# Redesigning a minibinder against a Eubacteriales methyltransferase

The target is a methyltransferase from Eubacteriales, or possibly one domain of it.

Target sequence: MDKVLVEIQVPAINEVYDAFIPVDVQLGQVTELVGRLVEKLSDGNFRFSNTTVLCNAETGNIYDINIVVEELKIKNGSRFILI

Starting binder sequence: MTVQEALEKLLDSFDEAEKEYKKVLKEFMKETENMSDDEAFDKAVEKAKNGRKYQPLYTFILMIIEMLEEEEQ

Every structure and binding outcome here is a computed prediction, not a measurement.

## Step 1: Glu18 to Gln and Pro56 to Arg

Changing binder Glu18 to Gln and Pro56 to Arg is strongly disfavored by the calculation. Originally, Glu18 forms a salt bridge with target Lys3, while Pro56 nestles against target Leu5, Asp18, Ala19 and Phe20. The variant cannot be placed reliably, perhaps because arginine crowds that surface and glutamine lacks the charge. The starting design remains the parent sequence, on which the next substitutions are made.

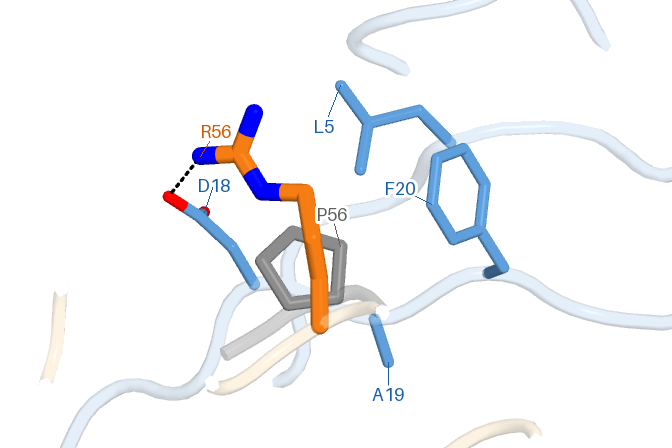
Binder Pro56 to Arg, with the old side chain gray, the new one orange, and target Leu5, Asp18, Ala19 and Phe20 blue. Throughout, dashed lines are the polar contacts of just the one model drawn; the description keeps to bonds found in a majority of the models.

## Step 2: Leu57 to Asp and Glu66 to Lys

Leu57 to Asp with Glu66 to Lys is predicted to impair binding severely, and both are dropped. Binder Leu57 only grazes target Phe20, and binder Glu66 only brushes target Leu33 and Arg36. No dependable complex emerges; aspartate may destabilize the binder's fourth helix, or lysine may repel Arg36.

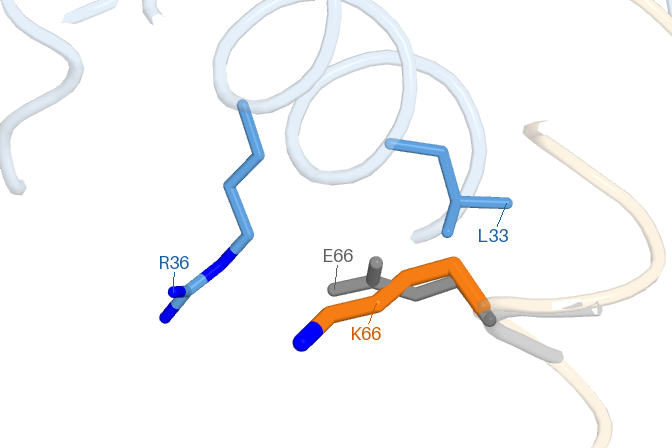
Binder Glu66 to Lys beside target Leu33 and Arg36.

## Step 3: Ser13 to Leu and Val45 to Thr

Ser13 to Leu and Val45 to Thr leave predicted binding about the same. Binder position 13 still touches target Met1, and its hydrogen bond to target Lys3 survives, being made through the backbone. Threonine, similar to valine in shape, still rests on target Lys40. The parent sequence stays.

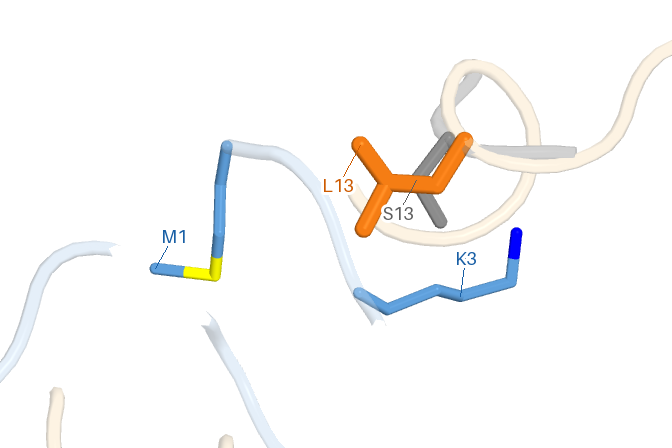
Binder Ser13 to Leu with target Met1 and Lys3.

## Step 4: Leu62 to Asp

On its own, Leu62 to Asp is expected to hurt and is not kept. Either side chain touches target Leu37, but a carboxylate probably pays a price for shedding water beside that nonpolar residue. Binder Ser13 and Ala48 also lose their packing against target Met1 and Leu41, respectively.

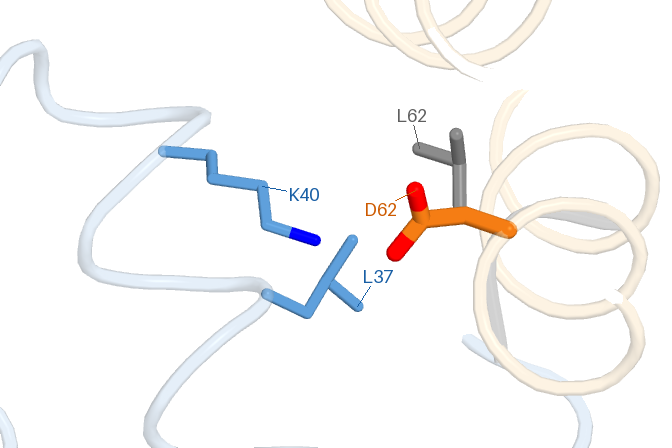
Binder Leu62 to Asp near target Leu37 and Lys40.

## Step 5: Pro56 to Asn and Met63 to Tyr

With Pro56 to Asn and Met63 to Tyr, the design is less likely to bind, by the model. Asparagine keeps proline's neighbors and adds a backbone hydrogen bond to target Asp18. Tyrosine stays on target Leu33 but trades Ile21 for Pro22. Elsewhere, the salt bridge from binder Glu18 to target Lys3 breaks. Either substitution could be responsible, and neither is retained.

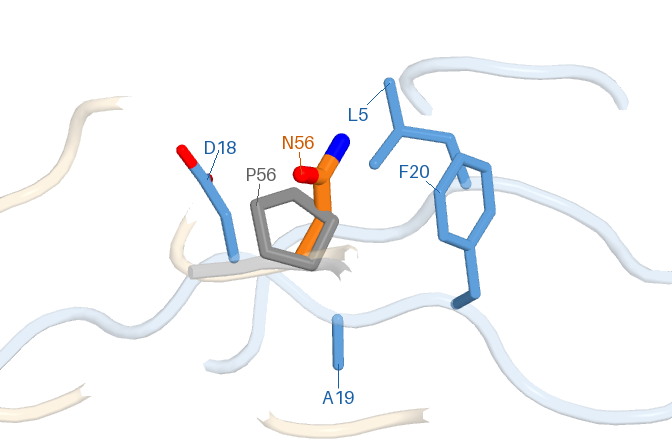
Binder Pro56 to Asn against target Leu5, Asp18, Ala19 and Phe20.

## Step 6: Arg52 to Lys and Met63 to Ile

Arg52 to Lys with Met63 to Ile is predicted to improve binding, and both enter the parent sequence. Arginine touches target Val16 and pairs with target Asp18; lysine instead hydrogen-bonds to the Val16 backbone. Binder position 63 shifts from target Ile21 and Leu33 to Leu33 and Leu37. Compact isoleucine may suit these helical leucines, though its effect cannot be separated from lysine's.

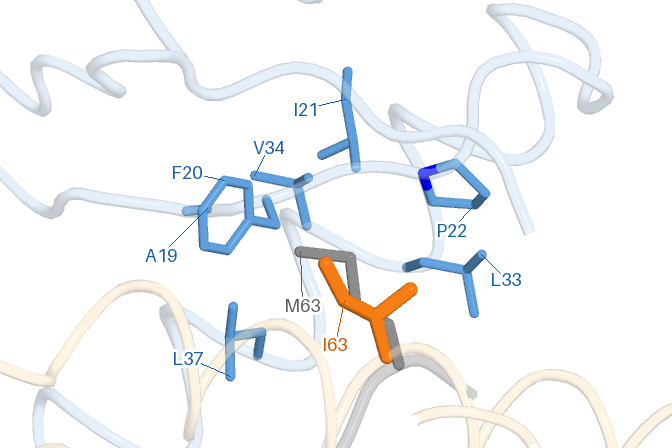
Binder Met63 to Ile among target residues including Ile21, Leu33 and Leu37.

## Step 7: Glu18 to Lys and Pro56 to Ile

The calculation heavily disfavors Glu18 to Lys with Pro56 to Ile, so the pair is discarded. Without a trustworthy bound structure, only the old contacts offer clues. Lysine puts a like charge where glutamate pairs with target Lys3, and branched isoleucine may fit poorly in proline's place against target Ala19 and Phe20.

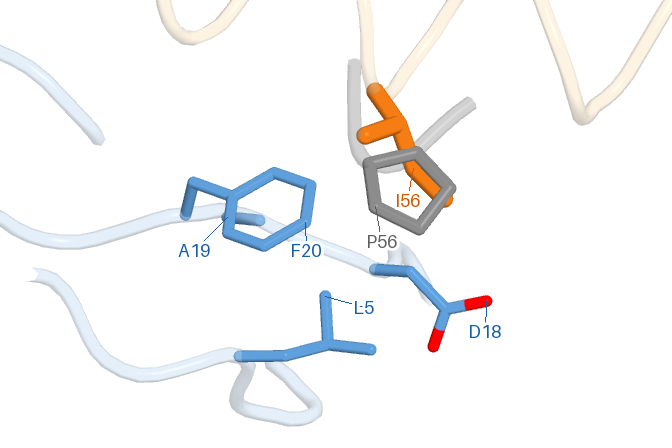
Binder Pro56 to Ile beside target Leu5, Asp18, Ala19 and Phe20.

## Step 8: Pro56 to Thr

Pro56 to Thr alone is expected to hurt badly, and proline stays. Threonine holds on to target Ala19 and Phe20 but loses Leu5 and Asp18. Nearby, binder Lys52 loses its hydrogen bond to target Val16, and binder Gln55 comes off target Tyr17. Proline's rigid ring therefore seems to help seat this whole segment along the target strand.

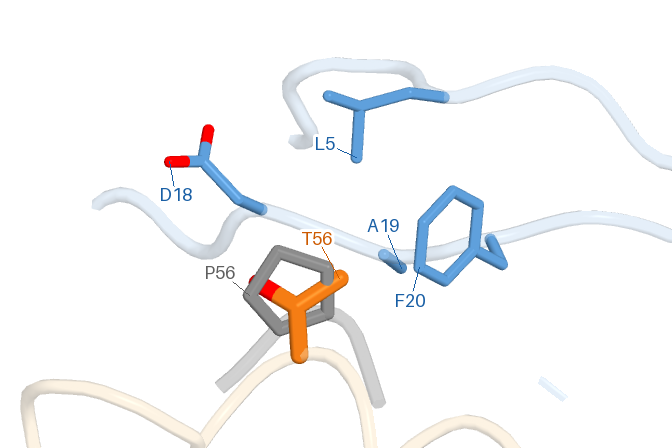
Binder Pro56 to Thr facing target Leu5, Asp18, Ala19 and Phe20.

## Step 9: Thr59 to Val

Thr59 to Val is favored by the calculation and joins the parent sequence. Threonine hydrogen-bonds to the backbone of target Asp18 and touches target Ala19 and Leu37; valine keeps only Ala19. However, binder Pro56 gains a backbone hydrogen bond with target Phe20. Exchanging a hydroxyl for a methyl may suit this largely nonpolar spot enough to outweigh the lost contacts.

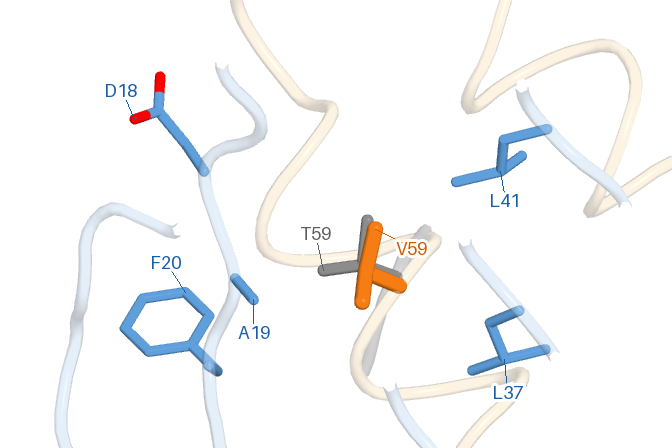
Binder Thr59 to Val with target Asp18, Ala19, Phe20, Leu37 and Leu41.

## Step 10: Ile63 to Glu

Ile63 to Glu makes the design far less likely to bind, by the model, and is rejected. In the current parent sequence, isoleucine lies against target Ile21, Pro22 and Leu37. Glutamate meets target Leu33 and Leu37, which offer nothing to offset its charge, a likely source of the penalty. The backbone bond between binder Pro56 and target Phe20 also disappears.

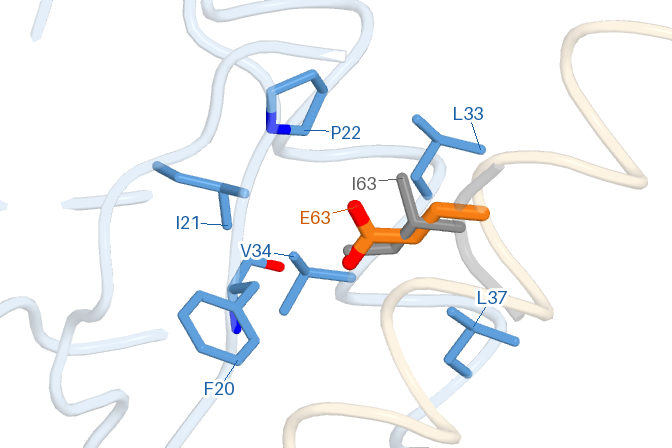
Binder Ile63 to Glu amid target residues including Ile21, Pro22, Leu33 and Leu37.

## Step 11: Lys49 to Arg and Leu57 to Arg

Together, Lys49 to Arg and Leu57 to Arg are predicted to impair binding greatly, and neither is kept. Binder Lys49 leans on target Leu41 and pairs with target Asp43, but the variant's placement is too uncertain to compare. Arginine preserves that charge, so suspicion falls on binder position 57, which also became charged in step 2, though neither step isolates it.

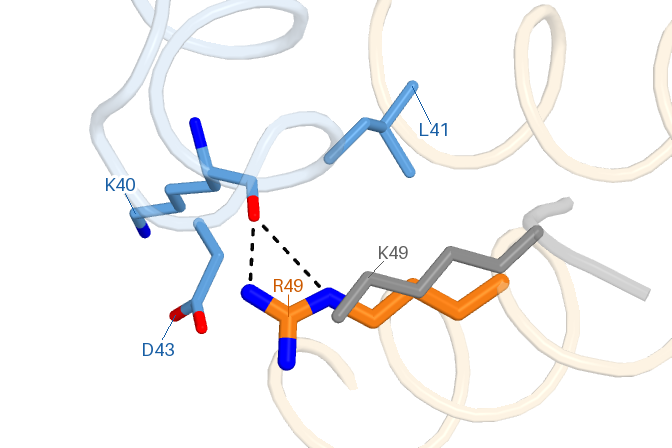
Binder Lys49 to Arg near target Lys40, Leu41 and Asp43.

## Step 12: Val59 to Leu and Glu70 to Asp

Val59 to Leu with Glu70 to Asp is expected to help, and both are carried forward. The longer leucine reaches beyond target Ala19 to Tyr17 and Leu41. Binder Glu70 hydrogen-bonds to target Gln29 but sits near the like charge of target Glu32, whereas aspartate forms a salt bridge with target Arg36. Fuller packing, better charge pairing or both could explain the gain.

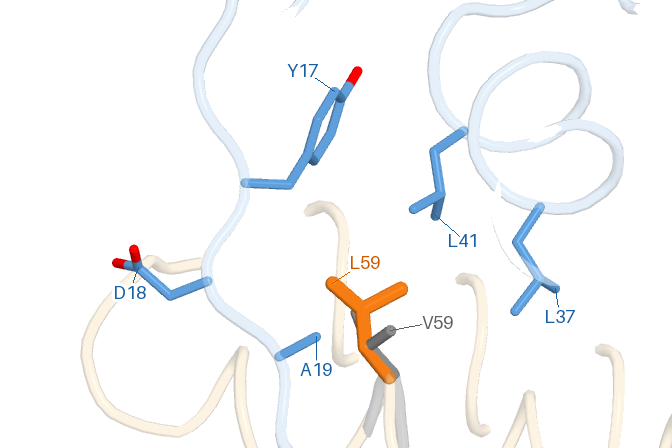
Binder Val59 to Leu among target Tyr17, Asp18, Ala19, Leu37 and Leu41.

## Step 13: Met29 to Ile and Ile65 to Val

The calculation is essentially indifferent to Met29 to Ile with Ile65 to Val. Neither binder position makes lasting contact with the target before or after, and both remain hydrophobic, which probably explains the flat result. The parent sequence is unchanged.

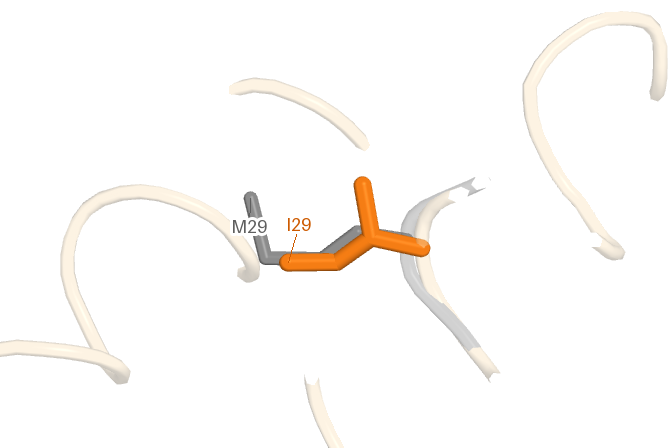
Binder Met29 to Ile, with no target residue near enough to show.

## Step 14: Phe60 to Tyr and Asp70 to Ser

Phe60 to Tyr with Asp70 to Ser is sharply disfavored by the calculation. Binder Phe60 spans target Met1, Lys3, Phe20 and Pro22, while tyrosine retains only Lys3 and Phe20. Serine gives up the salt bridge to target Arg36, and binder Ser13 loses its hydrogen bond to target Met1. Either substitution may contribute, and both are set aside.

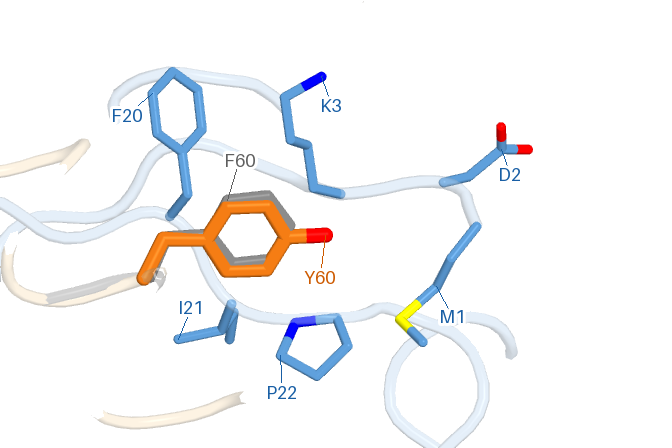
Binder Phe60 to Tyr with target residues including Met1, Lys3, Phe20 and Pro22.

## Step 15: Val45 to Leu and Leu59 to Val

After Val45 to Leu and Leu59 to Val, predicted binding is about level, so the parent sequence stands. Binder position 59 withdraws from target Tyr17 and Leu41, while position 45 extends from target Lys40 to cover Leu41 too. Binder Glu66 gains a salt bridge with Lys40. These shifts may cancel, or each may matter little.

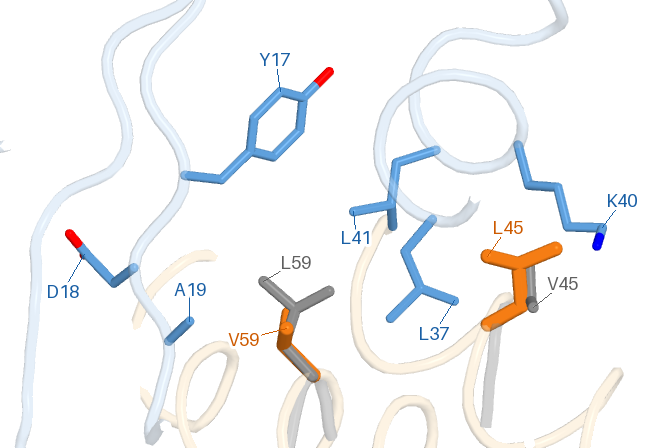
Binder Leu59 to Val and Val45 to Leu near target residues including Tyr17, Ala19, Lys40 and Leu41.

## Step 16: Leu59 to Glu and Glu66 to Lys

Leu59 to Glu with Glu66 to Lys is expected to hurt greatly and goes no further. Binder position 59 leaves target Tyr17 and Ala19, placing its new charge against target Leu37 and Leu41. Lysine forfeits the salt bridge to target Arg36. Binder Lys52 and Gln55 also lose their hydrogen bonds to the target backbone, suggesting that the pair loosens the hold on the strand.

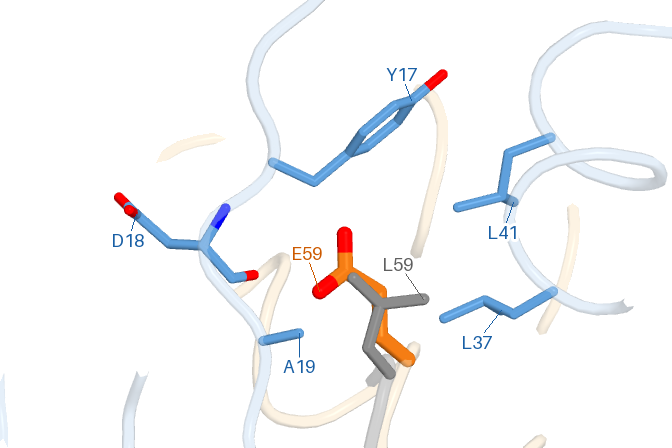
Binder Leu59 to Glu beside target Tyr17, Asp18, Ala19, Leu37 and Leu41.

## Step 17: Phe41 to Tyr

Phe41 to Tyr is roughly neutral in the model and is not adopted. The binder's ring still lies against target Lys40, though it no longer touches target Leu37. The position appears to tolerate a hydroxyl without benefiting from it.

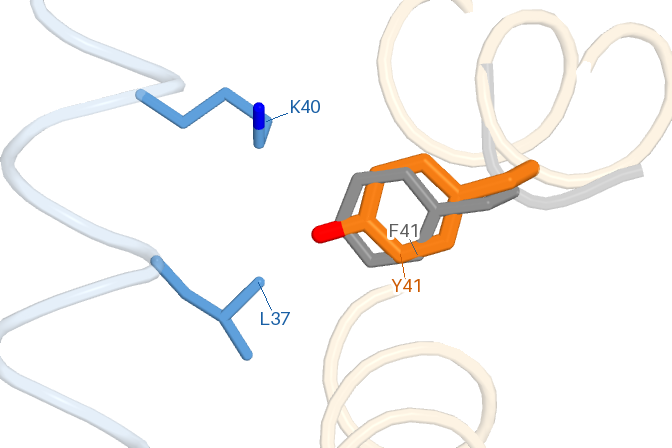
Binder Phe41 to Tyr next to target Leu37 and Lys40.

## Step 18: Glu66 to Asp

Glu66 to Asp is predicted to impair binding, so glutamate remains. Both acids pair with target Arg36, but the shorter one rests on target Leu33 instead of Leu37. Charge alone is apparently not enough: glutamate's reach, or its greater tendency to form helices, may also matter.

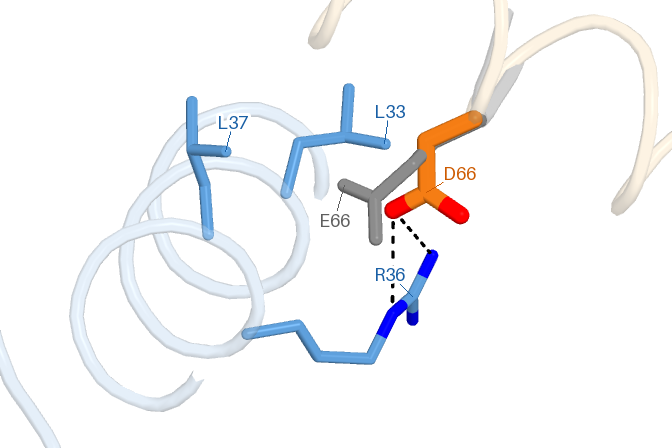
Binder Glu66 to Asp with target Leu33, Arg36 and Leu37.

## Step 19: Glu18 to Arg and Phe60 to Tyr

Combining Glu18 to Arg with Phe60 to Tyr makes binding much less likely, by the model, and neither is kept. Arginine abandons the salt bridge with target Lys3 and settles on target Phe20, while tyrosine trades target Met1 for Ile21. Hydrogen bonds from binder Ser13 to target Met1 and binder Pro56 to target Phe20 also vanish. Both Tyr60 variants lose contact with Met1, but each carries a second substitution.

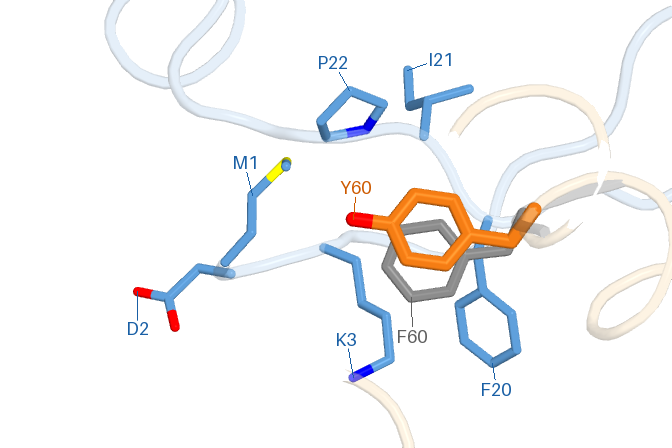
Binder Phe60 to Tyr among target residues including Met1, Lys3, Phe20 and Ile21.

## The resulting design

The best design comes from step 12 and is predicted to bind far better than the start. Its net substitutions are Arg52 to Lys, Thr59 to Leu, Met63 to Ile and Glu70 to Asp.

Final binder sequence: MTVQEALEKLLDSFDEAEKEYKKVLKEFMKETENMSDDEAFDKAVEKAKNGKKYQPLYLFILIIIEMLEDEEQ

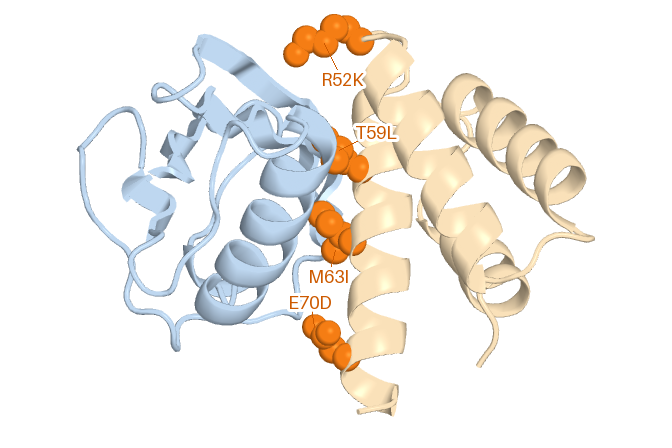
The final complex, with the target pale blue, the binder pale orange and side chains that differ from the start as orange spheres.

## What this target wants from a binder

The predictions favor a helix with a nonpolar face laid between the target's Val16–Pro22 strand and its helical Leu33, Leu37 and Leu41. On the binder, that means proline at 56, leucine or valine at 59, phenylalanine at 60, leucine at 62 and isoleucine at 63, with Lys52 and Gln55 hydrogen-bonding to the strand's backbone.

Around this core, they favor complementary charges: binder Glu18 facing target Lys3, binder Glu66 and Asp70 facing target Arg36, and binder Lys49 facing target Asp43.

Single substitutions argue against acids at binder positions 62 and 63, threonine at 56 and a shorter acid at 66. Paired substitutions suggest, less firmly, avoiding other replacements for Pro56, charge at 57 or 59, tyrosine at 60 and loss of the acids at 18, 66 or 70.